A nanobody against an Fe-S oxidoreductase

The target, an Fe-S oxidoreductase or one domain of it: MLSMKVIYNNIIPFPGFKAINMFGVLFVRKGCTMRETDINHEMIHTAQMKEMGYVLYYVWYLVEWLIKLAMLRDCHKAYRAVSFEREAYTYEPNLIYLDLRNKYAWREYIVKSKILKK

The starting nanobody: QVQLQESGGGLVQAGGSLKLSCTASGLVSRLNSMGWFRQIARKKREFVASINLRDGGINYLDSVKGRFIISRDDAKNTLYLQMNSLKPEDTAVYYCAATRLTIDVYDPEGWIYWGQGTQVTVSS

Backbone model:
């Protein structure tokens, strides 16, 4: 059974940001509230990291984000289009998703038919 | 979502005993730790005891160690705090708390779910 390690602190992430997931450990600024969907979202990312050996997750994330940035020309849209993020946002409200998740489920989110298909 | 309901508080003479109960309902299978906090005289909540539901690890506040015993009935999803050799300084509102996270148990931040509290008053 998976339990996410969370460290409340005043150092990272930078002010203005709520939390950062570093290799499956979540760093949260003191005073910030973590909702159940926020926790679930980050646990989905931890599952993605574990199955990819952590390093490959970050390499793939960066490469995919750069490709989506070139296609969409908007940093935030590129972020939301990254397959890892699309999976996480789709399933963050489903609190039992991680019990049912198939390994490498993020691969279903690499391609949107209109944008990438042609 | 987890709901916590405390019971068992009351008035007791110094040196006496009370047993607090906390029943958890909802998505309880996902909990990592449960514990007890207390709030004395409208000050910050103070850690009292915790139990890690995965490995059984138990922590106590130093001032209650040896007097208070935390335990759990898995079948009833109920957390207990047996309070022995009670002192007037133990007078407080006792709160049950729970979390899915792996956290610093002494810090109330990160304990996601909280009960309403039960009053414990120890008379001299």

The site spans the target's N-terminal stretch from M1 to Y8, a loop around K30, a helical face bearing E36, I39, N40 and M43, and a patch near L95. Both chains are numbered sequentially, without an antibody numbering scheme. Every structure and binding outcome here is computed, not measured. Each trial makes one or two swaps in the incumbent, the best nanobody so far, which at first is the starting sequence.

Trial 1. What does G110P do in CDR3? Prediction: binding is much weaker. The glycine only grazes target Y8, and the proline variant has no reliable pose. Proline restricts the backbone, so the loop may need a shape that glycine allows.

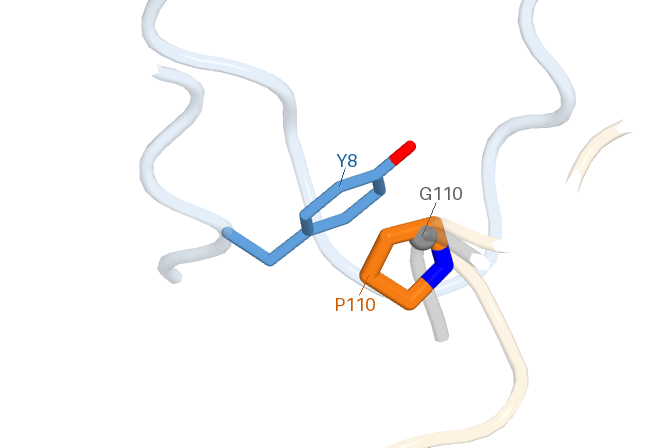
G110P beside target Y8, with the old side chain gray, the new one orange and target residues blue. Here and below, any dashes link polar atoms that lie close in one sampled model; a bond that most other predictions lack is treated as absent in the text.

Trial 2. How does R30G fare in CDR1? Prediction: it greatly impairs binding. The arginine hydrogen-bonds to the backbone of target L95 and forms a salt bridge with target D99. Glycine leaves no side chain to meet this patch, a plausible reason why no dependable pose emerges.

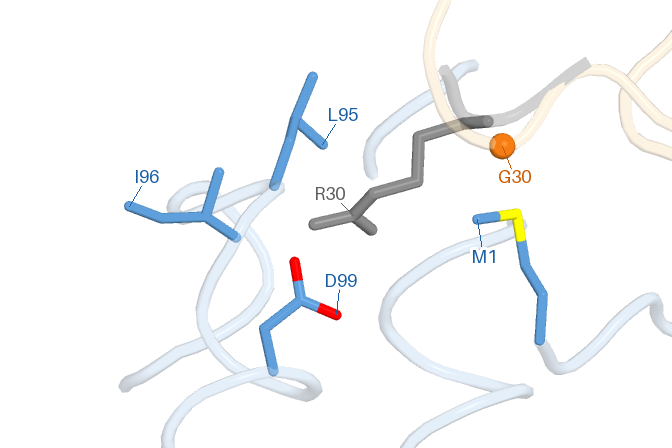
R30G laid onto the earlier design's pose, with target M1, L95, I96 and D99.

Trial 3. What if R30S is paired with T102E in CDR3? Prediction: binding is weaker. Serine is too short for the arginine's contacts, and glutamate replaces a threonine that hydrogen-bonds to target S3, M4 and V6. The pose is uncertain, and the two effects cannot be separated.

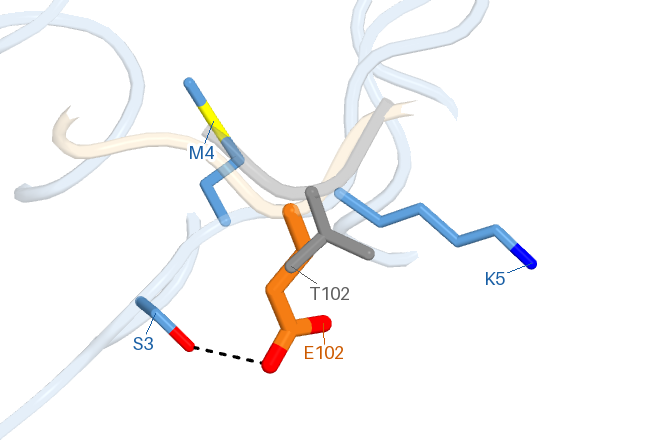
T102E with target S3, M4 and K5.

Trial 4. What follows from L101Y in CDR3? Prediction: the variant is a far weaker binder. Leucine nestles against target V6 and I39, whereas the tyrosine variant cannot be placed with confidence. The larger ring probably crowds this hydrophobic spot.

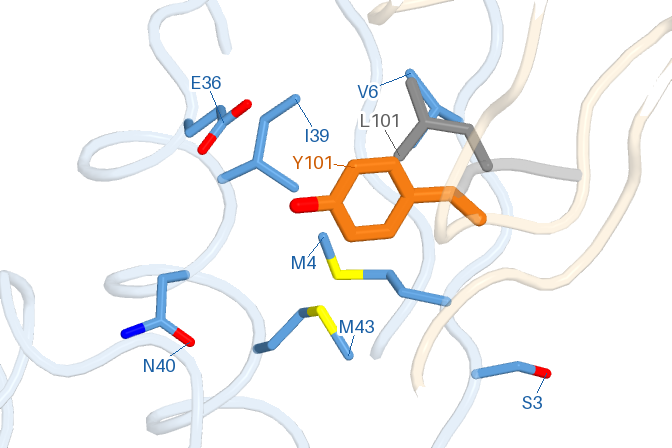
L101Y among target M4, V6, I39 and M43.

Trial 5. What does R30I do? Prediction: it improves binding, and this design becomes the incumbent. The arginine's polar contacts give way to a light touch on target L95 and I96. Meanwhile binder R100 trades its salt bridge with target E36 for a hydrogen bond to target N40 and contact with target M43. The bridge to target D99 is thus dispensable, and a hydrophobic side chain seems to suit the patch, though the R100 shift may contribute.

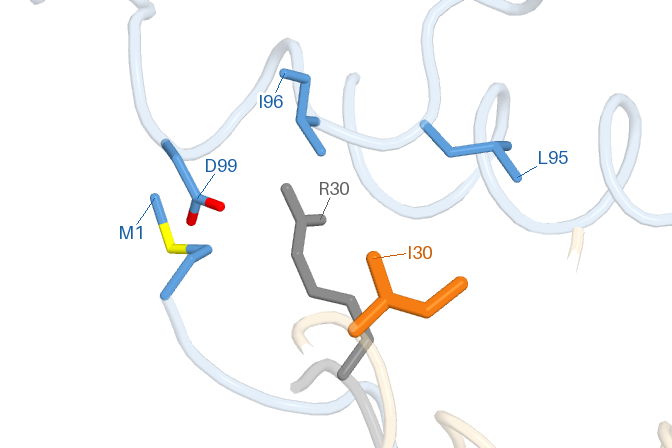
R30I with target M1, L95, I96 and D99.

Trial 6. How does T102D compare? Prediction: binding is about the same, so threonine stays. Aspartate keeps the backbone hydrogen bonds with target M4 and V6 and still lies against target K5. Hydrogen bonds to target S3 disappear from both this position and binder R100, which suggests that they matter little.

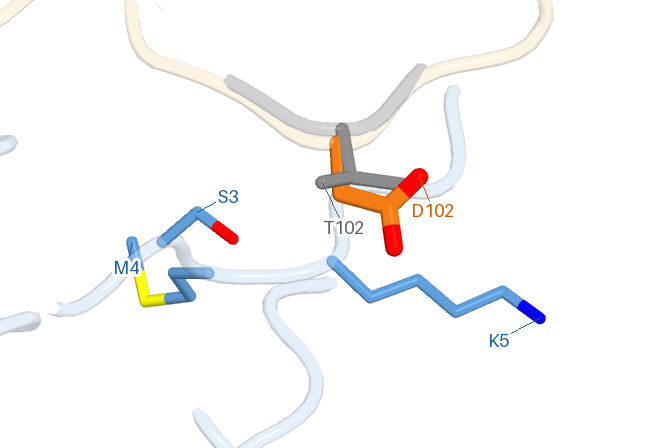
T102D with target S3, M4 and K5.

Trial 7. What comes of I112Y in CDR3? Prediction: binding is essentially unchanged, and isoleucine remains. Tyrosine preserves the contact with target I39, reaches target M34 and E36, and hydrogen-bonds to the M34 backbone. Binder R54, in CDR2, loses a hydrogen bond to target M1. Added contacts need not bring a net gain.

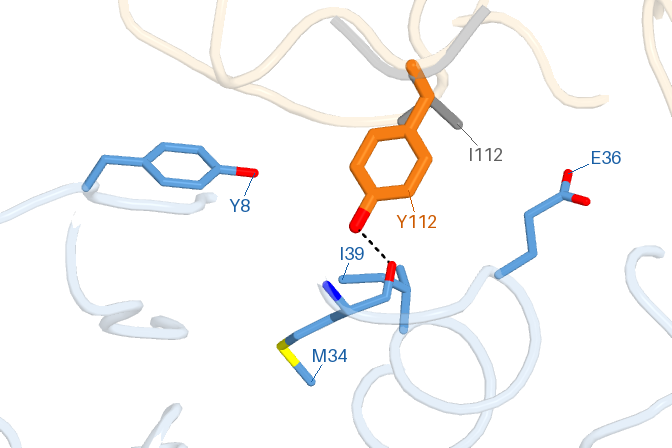
I112Y with target Y8, M34, E36 and I39.

Trial 8. What is the effect of R100Y in CDR3? Prediction: it impairs binding, so arginine stays. Tyrosine retains the backbone hydrogen bond to target S3 and rests on target I39 and M43, but the bond to target N40 is gone. This partly polar helical face may prefer a long, flexible hydrogen-bond donor to a rigid ring.

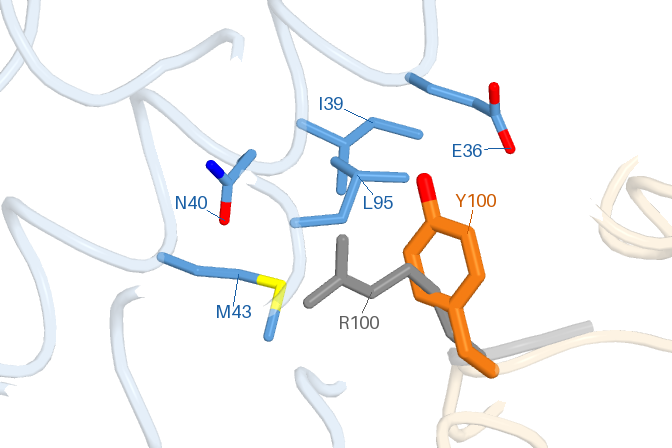
R100Y with target E36, I39, N40, M43 and L95.

Trial 9. How do T102E and G110F behave together? Prediction: binding is far weaker. One swap puts a long acidic side chain by target K5, the other adds a ring where glycine skims target Y8. With no trustworthy pose, neither can be singled out.

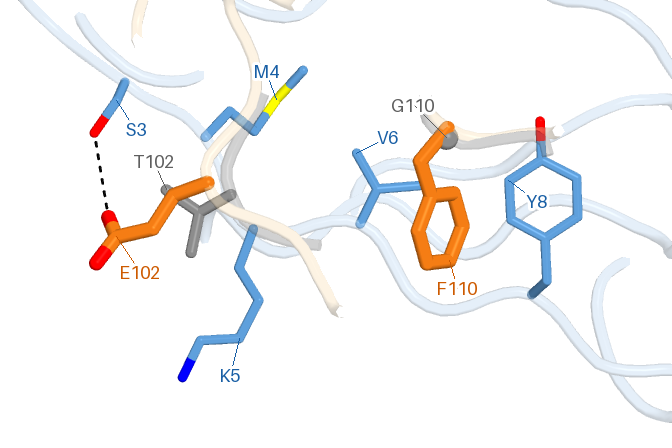
T102E and G110F along target S3, M4, K5, V6 and Y8.

Trial 10. What about L27M in CDR1 with R100W? Prediction: the pair makes a much weaker binder. The leucine lies against target L95 and I96, the arginine against target N40 and M43, and the variant finds no settled pose. Trouble with a ring at position 100 would agree with trial 8, but methionine may share responsibility.

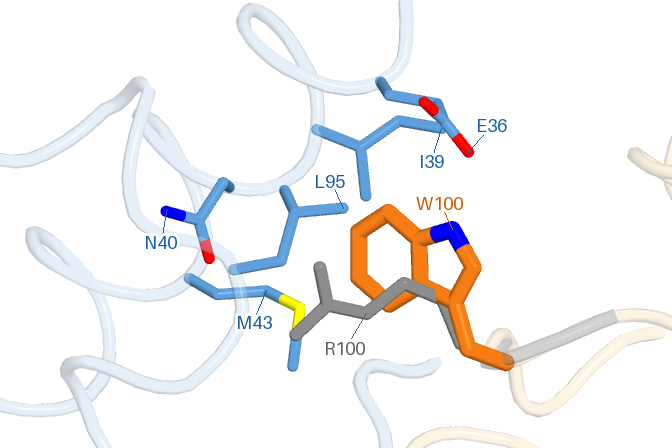
R100W laid onto the earlier design's pose, with target E36, I39, N40, M43 and L95.

Trial 11. What happens with E109G in CDR3? Prediction: it sharply impairs binding. Glutamate leans on target Y8 and K30 and hydrogen-bonds to the backbone of target G31. Glycine removes that reach and leaves the pose unresolved, suggesting that E109 anchors this end of the loop.

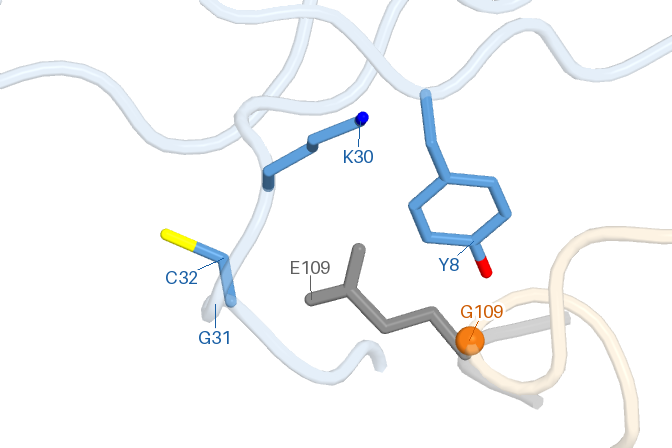
E109G with target Y8, K30, G31 and C32.

Trial 12. Where does L101V lead? Prediction: binding is stronger, and valine joins I30 in the incumbent. Leucine touches target V6 and I39, while valine touches target M4 and V6. Binder N32 now hydrogen-bonds to target S3, although binder R54 and R100 lose bonds to target M1 and S3, respectively. A compact side chain may let CDR3 sit more comfortably along the target's strand.

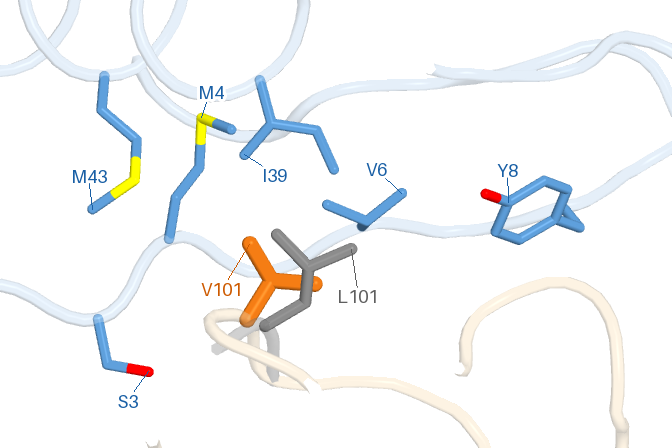
L101V among target M4, V6, I39 and M43.

Trial 13. What do N32Y in CDR1 and T102M do together? Prediction: they improve binding, and both enter the incumbent. Each gives up a hydrogen bond to target S3 and lies against that residue instead. Methionine also covers target M4 and K5 and keeps the backbone pairing with target M4 and V6. Binder L27 and V101 lose touch with target I96 and M4, respectively. Broader coverage of this stretch may explain the gain, but neither swap is tested alone.

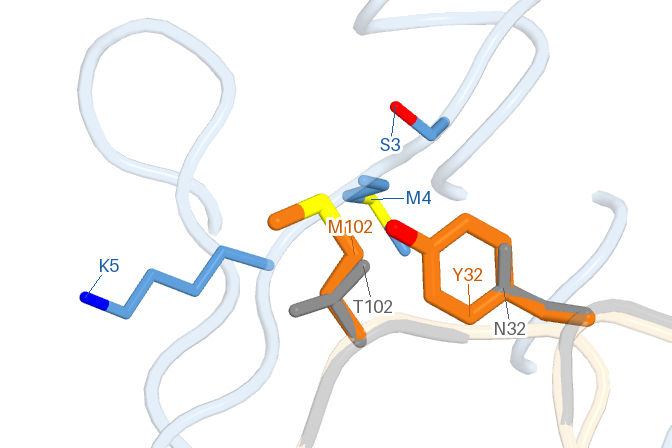
T102M and N32Y with target S3, M4 and K5.

Trial 14. What does V101I change? Prediction: the variant is a weaker binder, so valine is kept. Isoleucine adds target I39 to the contact with target V6, and binder R54 regains its bond to target M1. However, binder E109 loses a salt bridge with target K30. The extra carbon may nudge the loop, consistent with valine also outperforming leucine.

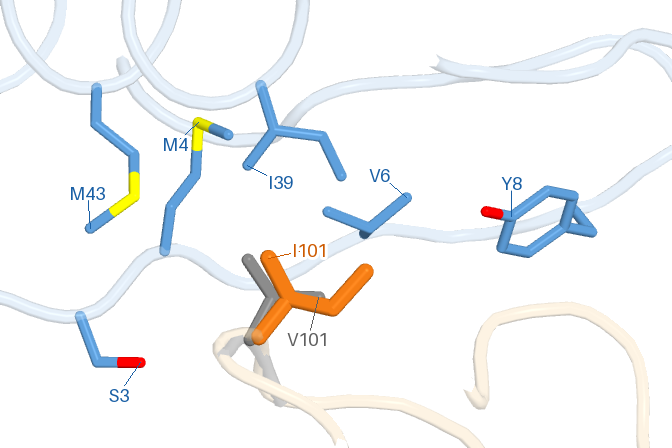
V101I among target M4, V6, I39 and M43.

Trial 15. How does D107Y in CDR3 fare with G110F? Prediction: binding is much weaker. Aspartate's salt bridge with target K30 vanishes, and tyrosine finds no lasting partner. Phenylalanine settles against target Y8, but binder E109 no longer rests on target Y8 or K30. Either the lost charge or the added bulk could be responsible.

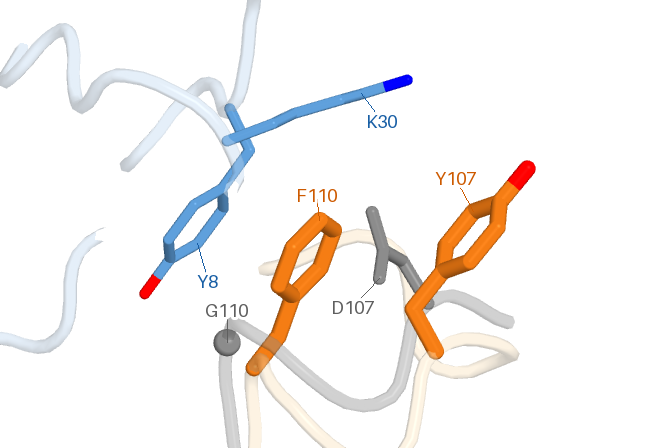
G110F and D107Y with target Y8 and K30.

Trial 16. What results from S29T in CDR1 with I103Y in CDR3? Prediction: together they greatly impair binding. Threonine, like serine, just brushes target M1, while tyrosine meets target V6 more fully than isoleucine does. Binder V101 gains contact with target I39, but binder E109 loses its hold on target K30, salt bridge included. That loss may be the cost, though it cannot be assigned to either swap.

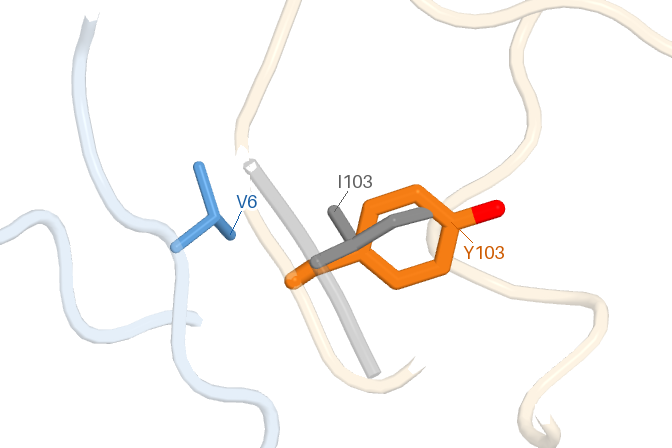
I103Y beside target V6.

The best design overall comes from trial 13 and carries R30I, N32Y, L101V and T102M. It has a confidently modelled interface and is expected to be a far stronger binder than the start.

Its sequence: QVQLQESGGGLVQAGGSLKLSCTASGLVSILYSMGWFRQIARKKREFVASINLRDGGINYLDSVKGRFIISRDDAKNTLYLQMNSLKPEDTAVYYCAATRVMIDVYDPEGWIYWGQGTQVTVSS

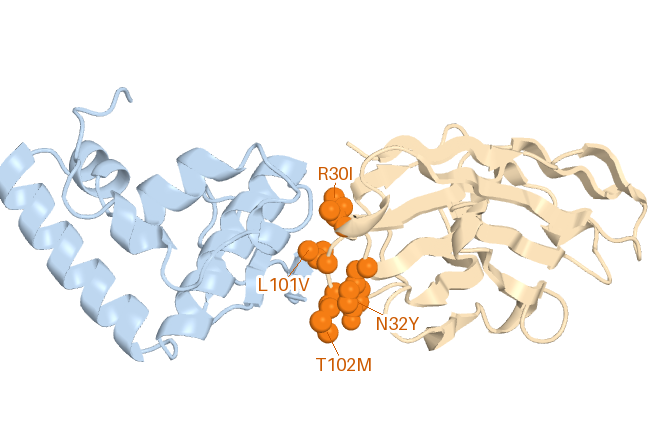
The final complex, with the target pale blue, the binder pale orange and side chains that differ from the start as orange spheres.

What does this target want from a binder? The predictions favor a CDR3 that pairs its backbone at position 102 with target M4 and V6, with a small hydrophobic valine at 101 against target V6. Binder M102 and Y32, favored as a pair, cover target S3 and its neighbors. Hydrophobic L27 and I30 in CDR1 meet target L95, and binder R54 touches target M1.

The polar contacts are as specific. The predictions favor acidic binder residues at 107 and 109 around target K30, and arginine at 100 reaching target N40, M43 and the L95 backbone. Binder Y113 supplies a hydrogen bond to target E36.

They disfavor glycine at binder positions 30 and 109, proline at 110, tyrosine at 100, and the larger side chains tried at 101. F110, E102, W100, Y103 and Y107 appear only in paired swaps that weaken predicted binding, so the case against each is less certain. New contacts deserve particular caution when they loosen the grip of binder E109 on target K30.